# Mutations of a helical minibinder against a fungal N-terminal domain-containing protein

Target, a fungal N-terminal domain-containing protein from leotiomyceta: MVVPAFGFSVGDFIAAIELCAKVGKSLRTVGGASDDYQHVAIELEGLQLALARLQALEPTESNVSQVNAIRGMALACRLPLQEFLTKIQTYESQMGPWAASSLKGAGKKAKWAVFITQDVQKLRGMVSAKVWSINLLLATHAS

Starting binder, 84 residues: MSDEQISMRILFHKMLLKKMKNIAKNGSLKDLKRILMVAKQQYKDLKELLKKTKNPELKKQIKSLMKESKSFIKILKKKIKEKQ

Co-folded model of the target and the binder:
Amino acid sequence: MVVPAFGFSVGDFIAAIELCAKVGKSLRTVGGASDDYQHVAIELEGLQLALARLQALEPTESNVSQVNAIRGMALACRLPLQEFLTKIQTYESQMGPWAASSLKGAGKKAKWAVFITQDVQKLRGMVSAKVWSINLLLATHAS
Amino acid sequence: MSDEQISMRILFHKMLLKKMKNIAKNGSLKDLKRILMVAKQQYKDLKELLKKTKNPELKKQIKSLMKESKSFIKILKKKIKEKQ
């Protein structure tokens, strides 16, 4: 498989897929049965599939620029996903020792609940748009 | 971020906007709502890309796409309102 000349490697796609999986795992751990968290985790599985398809795709001479553009945009997910992973892992570490049995723990829990909900909604919007856009453009080039 | 990488992101947004406009011509309410969500995210992405861009010619292209994206968002909102 040929990797595009614009600095993308097979390793970049593998790392991005692993990052999606890590974020999805953290969302399921933190969110339990929450519909928003489960929806984002499912959308991240879709992004993993899109990344895998882009890694395996063999461009033609006529569409190589377009394929490279789609690959670059797909890999652009890495930074916001890493930033989110850092935030949710911080949340996970603070919830464990601060069970709701203390006033200080209860106040911290309420603050983090607002923070995480807002960030999950932002992540949902970004991931959903990216998955849909990639799949739309890939369907055009697959035909 | 290199100018080449920025150019590739500009190309992606051009392709996406063209495809969204084509679908929106005869799109269902469900299609239009999905496209509106994606177009709003596209505008945010272009705004962030502009901040990272130093090359004046590439800035000009991004600004042009942002204008086109914003105009398209207004059209989508109007079409959605007409179908509700």
């Amino acid at each position: 498989m040929v990797v595009p000349a614009f600095g993308f490697s097979v390793g970049d796609f593998i790392a991005a897929i692993e990052l999606c999986a890590k974020v999805g795992k953290s969302l399921r751990t933190v969110g339990g049965a929450s519909d928003d968290y489960q929806h984002v985790a499912i959308e991240l599985e879709g992004l993993q599939l899109a990344l895998a398809r882009l890694q395996a795709l063999e461009p033609t001479e006529s569409n190589v620029s377009q394929v490279n553009a789609i690959r670059g945009m797909a890999l652009a997910c890495r930074l916001p996903l890493q930033e989110f992973l850092t935030k949710i892992q911080t949340y996970e570490s603070q919830m464990g020792p601060w069970a709701a049995s203390s006033l200080k723990g209860a106040g911290k829990k309420a603050k983090w609940a607002v923070f995480i909900t807002q960030d999950v909604q932002k992540l949902r919007g970004m991931v959903s748009a990216k998955v849909w856009s990639i799949n739309l453009l890939l369907a055009t080039h697959a035909s | 971020m290199s100018d080449e990488q920025i150019s590739m992101r500009i190309l992606f947004h051009k392709m996406l906007l063209k495809k969204m406009k084509n679908i929106a011509k005869n799109g269902s309410l469900k299609d239009l709502k999905r496209i509106l969500m994606v177009a709003k995210q596209q505008y945010k992405d272009l705004k962030e890309l502009l901040k990272k861009t130093k090359n004046p010619e590439l800035k000009k292209q991004i600004k042009s796409l942002m204008k086109e994206s914003k105009s398209f968002i207004k059209i989508l909102k109007k079409k959605i309102k007409e179908k509700q």

The site is helical and largely nonpolar. Binder helix 1 runs from target Ser65, Ala69 and Met73 to Leu136, Leu137 and Thr140, while binder helix 2 covers target Ala129 and Trp132. All structures are computer models, and all effects on binding are predicted from them rather than measured. Each mutant is made from and compared with the template, the best design so far. Mutated residues belong to the binder, and the residues they touch belong to the target.

1. Leucine 16 is changed to proline and glutamine 41 to glutamate. Leu16 rests on target Ser133, and Gln41 on Met126 and Ala129. Checked in silico, the pair looks like a large downgrade. No reliable binding pose emerges. Proline probably disrupts helix 1, though its effect cannot be separated from that of the new charge.

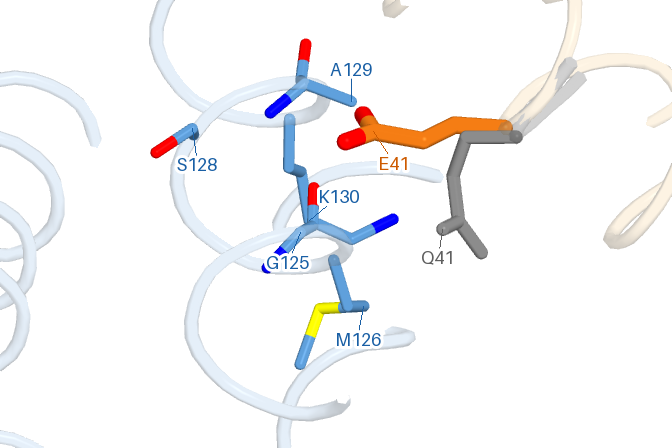
Glutamine 41 to glutamate, overlaid on the template's pose near target Met126, Ala129 and Lys130, with the old side chain gray, the new one orange and target residues blue. Dashes in these pictures mark polar contacts in a single prediction; the discussion ignores those that don't recur across predictions.

2. Arginine 9 goes to glutamate, methionine 20 to phenylalanine and methionine 37 to arginine. Arg9 touches target Met73, Met20 touches Trp132, and Met37 meets Ser128 and Ala129. As a result of these mutations, predicted affinity falls steeply. The binder cannot be placed with confidence. The charges introduced at 9 and 37 may suit their uncharged partners poorly.

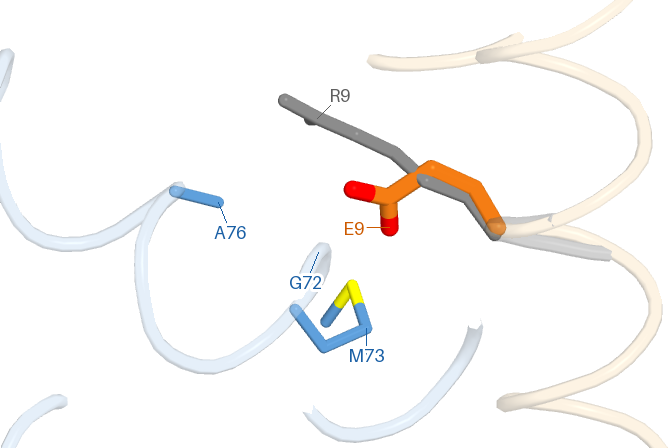
Arginine 9 to glutamate, overlaid on the template's pose beside target Gly72, Met73 and Ala76.

3. Methionine 15, which lies against target Gln66 and Leu137, is changed to tyrosine. With this mutation, the modelled binder holds the target far less firmly. Its pose becomes uncertain, suggesting that a rigid ring does not fit where flexible methionine does.

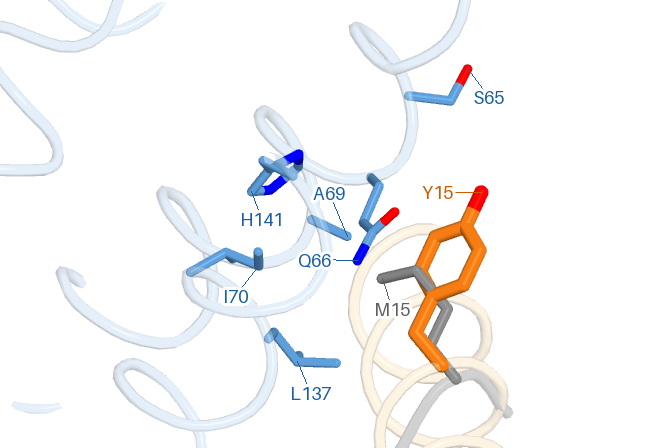
Methionine 15 to tyrosine, among target Gln66, Ile70, Leu137 and His141.

4. Glutamate 4 goes to alanine, histidine 13 to lysine and methionine 37 to phenylalanine. Glu4 contacts target Phe6, His13 grazes Met73, and Met37 covers Ser128 and Ala129. After these mutations, computed affinity is lower. Ala4 loses Phe6, Lys13 still only grazes Met73, Phe37 meets Gly125 instead, and binder Gln41 leaves Ala129. Thinner packing may explain the loss, but no single mutation can be blamed.

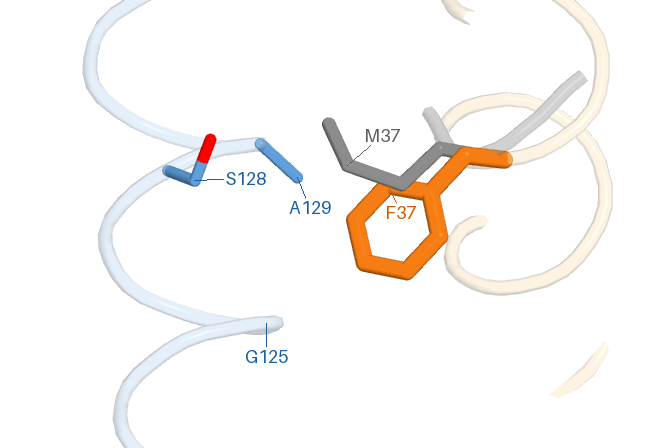
Methionine 37 to phenylalanine, beside target Gly125, Ser128 and Ala129.

5. Arginine 9, which leans on target Met73, is changed to phenylalanine. This mutant's predicted grip is tighter than before, and it becomes the template. Phe9 keeps the same partner. An aromatic ring probably suits the nonpolar, sulfur-containing Met73 better than a charged side chain that is costly to withdraw from water.

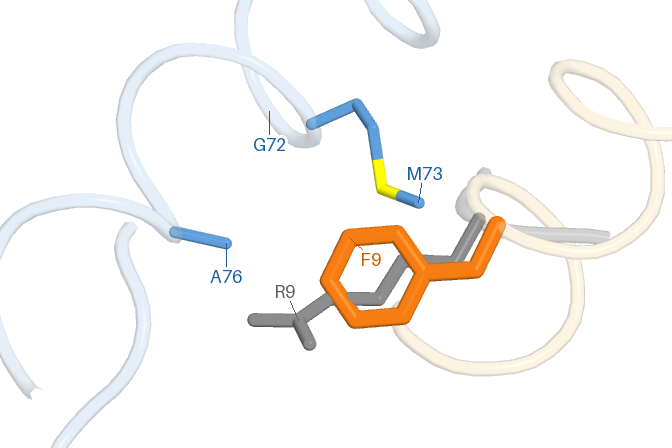
Arginine 9 to phenylalanine, with target Gly72, Met73 and Ala76.

6. Glutamine 5 goes to aspartate, phenylalanine 9 to tyrosine and leucine 11 to isoleucine. Gln5 has no lasting partner, Phe9 touches target Met73, and Leu11 touches Ser65 and Ala69. In silico, the combination looks like a severe downgrade. No dependable pose remains to show why. The added charge, the hydroxyl and isoleucine's branching near the backbone could each contribute.

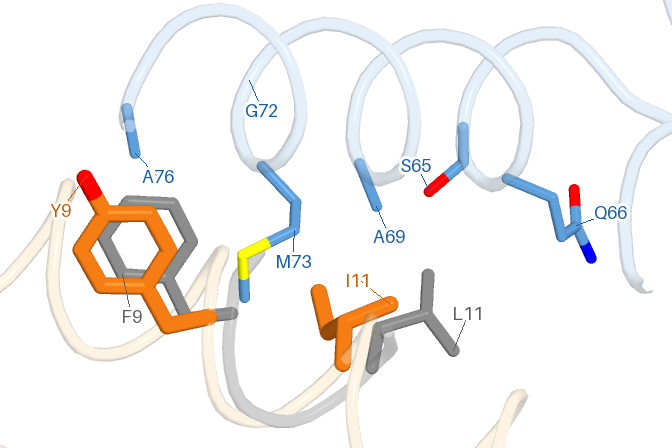
Phenylalanine 9 to tyrosine and leucine 11 to isoleucine, facing target Ser65, Ala69 and Met73.

7. Methionine 20, next to target Trp132, is changed to phenylalanine. Predicted affinity roughly holds as a result, and the template is kept. Phe20 reaches Leu136 as well as Trp132, but binder Lys19 loses packing against Thr140, perhaps offsetting the gain. This tolerance points to the other mutations as the likelier cause of the loss in mutant 2.

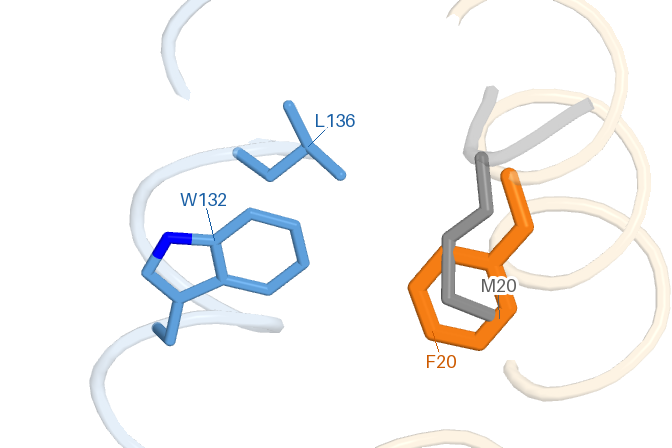
Methionine 20 to phenylalanine, next to target Trp132 and Leu136.

8. Glutamine 5, which makes no consistent contact, is changed to methionine. With it, the binder is expected to hold the target about as firmly, so the template stands. Met5 reaches target Phe6, but this peripheral contact seems to add little.

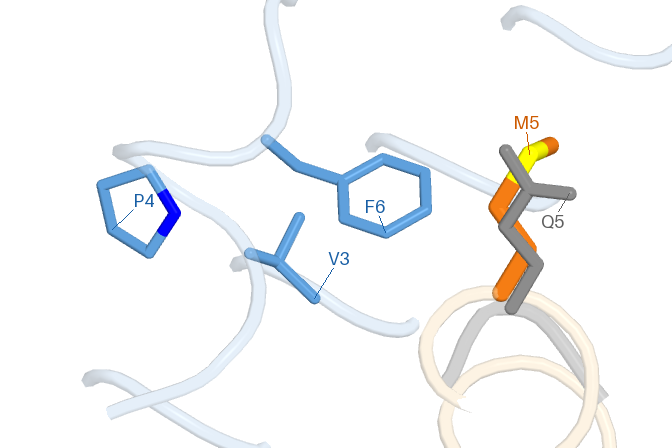
Glutamine 5 to methionine, near target Val3, Pro4 and Phe6.

9. Histidine 13 and leucine 16 both go to tyrosine. In the template they touch target Met73 and Ser133, respectively. After the two mutations, predicted affinity is much lower. The model finds no convincing pose. Crowding is plausible, particularly at position 16 in the middle of the interface, although neither ring is tested alone.

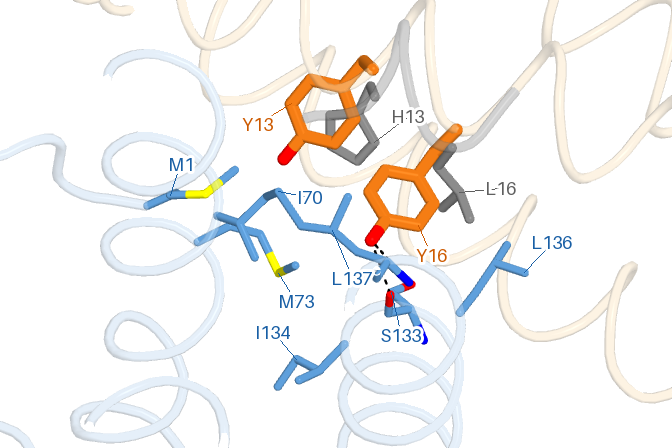
Leucine 16 to tyrosine and histidine 13 to tyrosine, with target Met73, Ser133 and Leu137.

10. Leucine 11, which covers target Ser65 and Ala69, is changed to alanine. The mutant's computed grip is far looser than before. Ala11 only brushes Ala69. These small target residues apparently need a longer side chain to reach and bury them.

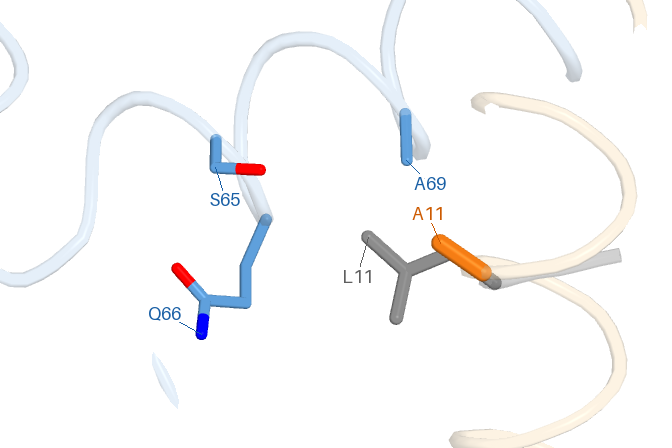
Leucine 11 to alanine, opposite target Ser65, Gln66 and Ala69.

11. Phenylalanine 9 goes to leucine and phenylalanine 12 to isoleucine. Phe9 touches target Met73, while Phe12 sits among Ala69, Ile70, Met73 and Leu137. Checked computationally, this looks like a downgrade. Both positions keep their partners and Leu9 adds Gly72, but the binder shifts. Its Asp45 gains a salt bridge to target Lys130, while its Leu11 leaves Ser65 and Ala69. The rings may help seat helix 1 so that Leu11 stays engaged.

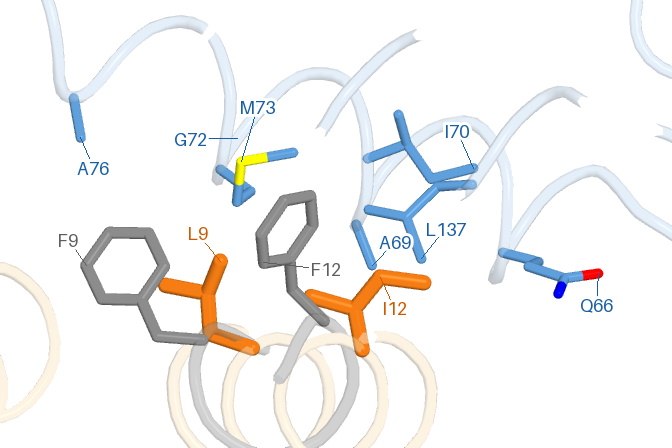
Phenylalanine 12 to isoleucine and phenylalanine 9 to leucine, with target Ala69, Ile70, Met73 and Leu137.

12. Leucine 16 goes to methionine and glutamine 41 to threonine. Leu16 contacts target Ser133, and Gln41 contacts Met126 and Ala129. As a result of the pair, predicted affinity decreases. Met16 adds Trp132 and Leu137, and the salt bridge from binder Asp45 to Lys130 appears, but Thr41 retains only Ala129. Threonine's short reach and weaker helix preference may outweigh the gains, though Met16 could also be responsible.

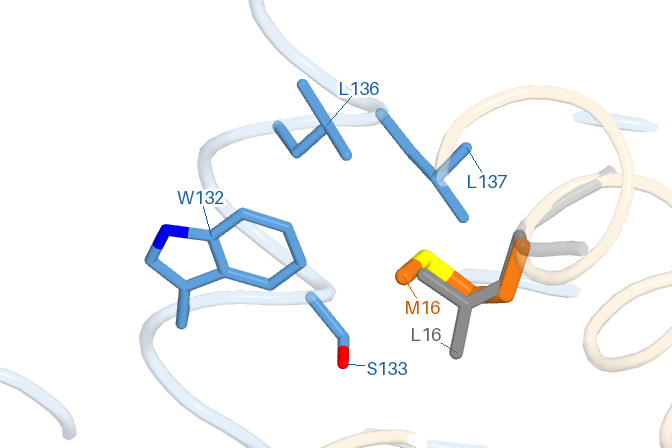
Leucine 16 to methionine, with target Trp132, Ser133, Leu136 and Leu137.

13. Glutamine 41, against target Met126 and Ala129, is changed to histidine. With this mutation, the modelled binder holds the target more firmly and becomes the template. His41 lies on Gly125 and Ala129 and hydrogen-bonds to the Gly125 backbone. Binder Arg34 gains a hydrogen bond to Ser128, and binder Asp45 pairs with Lys130. Glycine leaves its backbone accessible, so the flat, polar ring may settle helix 2 more snugly.

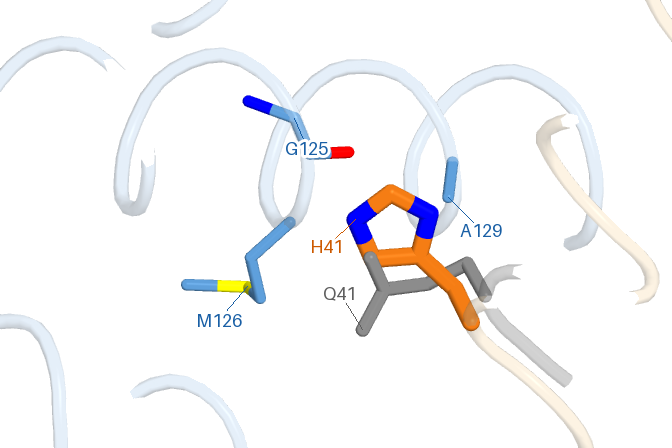
Glutamine 41 to histidine, beside target Gly125, Met126 and Ala129.

14. Methionine 37 goes to phenylalanine and valine 38 to isoleucine. Met37 now only skims target Gly125 and Ser128, while Val38 touches Ala129 and Trp132. After these mutations, computed affinity is higher, and both enter the template. Phe37 spreads over Gly125, Ser128, Ala129 and Trp132, Ile38 keeps only Trp132, and binder Arg34 loses its hydrogen bond. Broader coverage by the ring may explain the gain. Phe37 also occurs in the unfavorable mutant 4, so accompanying residues seem to matter.

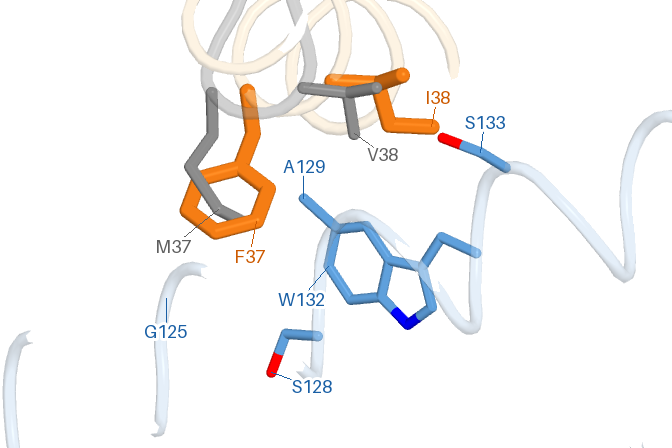
Methionine 37 to phenylalanine and valine 38 to isoleucine, over target Gly125, Ser128, Ala129 and Trp132.

15. Methionine 8 and lysine 19 both go to asparagine, and isoleucine 38 returns to valine. Met8 touches target Phe6, Phe8, Asn68, Ala69 and Gly72. Lys19 rests on Leu136 and hydrogen-bonds to Thr140, and Ile38 meets Trp132. The mutant's predicted grip is tighter than before, making it the template. Asn19 hydrogen-bonds to both Thr140 and His141 and lies against Leu136 and Leu137. Binder Phe12, Met15 and Met20 gain Ile134, His141 and Trp132, respectively. Asn8 keeps only Ala69, Val38 stays on Trp132, and binder Phe37 loses Ser128 and Trp132. The short amide at 19 plausibly draws helix 1 closer, but its contribution is not isolated.

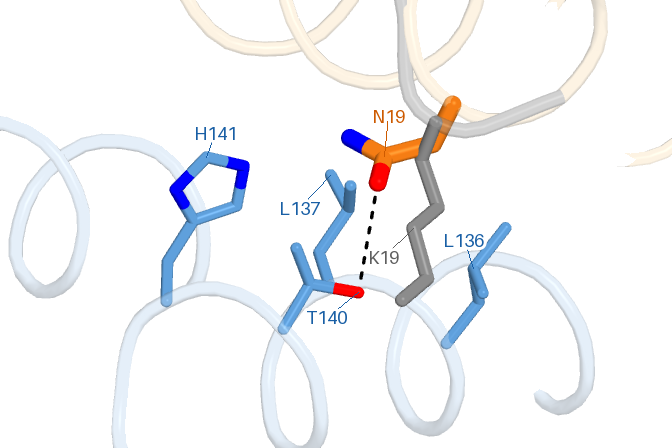
Lysine 19 to asparagine, with target Leu136, Leu137, Thr140 and His141.

16. Methionine 20 goes to tyrosine and histidine 41 to leucine. Met20 touches target Trp132, and His41 touches Gly125 and Ala129. In silico, this looks like a wash, and the template is retained. Tyr20 keeps Trp132, Leu41 makes only glancing contacts, binder Phe12 loses Ser133 and Ile134, and binder Phe37 loses Ala129. The contacts do not explain why these losses cost so little.

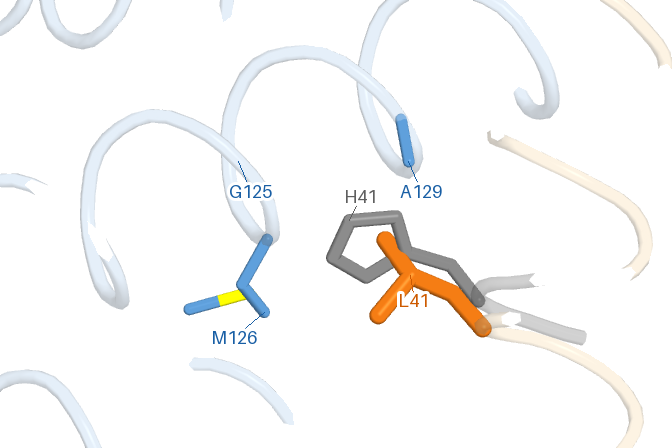
Histidine 41 to leucine, near target Gly125, Met126 and Ala129.

Mutant 15 is the best design overall, with a confidently modelled interface and far better predicted binding than the start. It carries methionine 8 to asparagine, arginine 9 to phenylalanine, lysine 19 to asparagine, methionine 37 to phenylalanine and glutamine 41 to histidine.

Final binder: MSDEQISNFILFHKMLLKNMKNIAKNGSLKDLKRILFVAKHQYKDLKELLKKTKNPELKKQIKSLMKESKSFIKILKKKIKEKQ

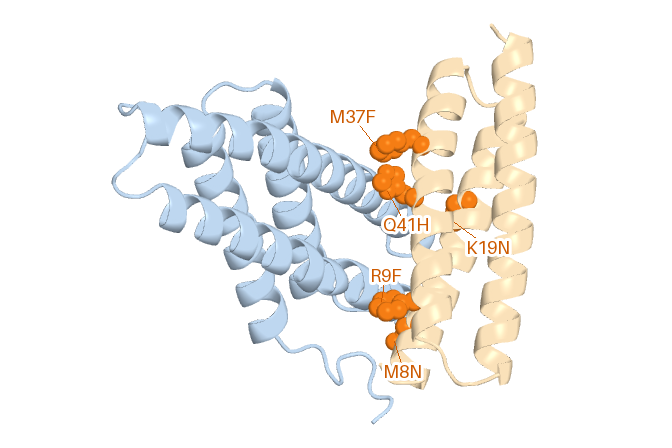
The final complex, with the target pale blue, the binder pale orange and side chains that differ from the start as orange spheres.

The predictions favor a nonpolar face on binder helix 1. Phe9 covers target Met73, Phe12 sits among Ala69, Ile70 and Leu137, Leu11 spans Ser65 and Ala69, flexible Met15 meets Gln66 and Leu137, and Leu16 rests on Ser133. Binder Met20, Ile23, Ile35 and Val38 surround target Trp132, with position 20 also tolerating an aromatic ring. On helix 2, the favored design lays Phe37 and His41 over the small target residues Gly125 and Ala129. Its polar residues have specific partners: binder Asn19 with Thr140 and His141, binder Arg34 with Ser128, and binder Asp45 with Lys130.

The predictions disfavor alanine at binder position 11 and tyrosine at 15. Less certainly, because the evidence comes from combined mutations, they also disfavor proline or tyrosine at 16, glutamate or threonine at 41, glutamate at 9 with arginine at 37, and replacing both rings at 9 and 12. Added contacts alone do not reliably improve predicted binding, particularly when existing packing is lost.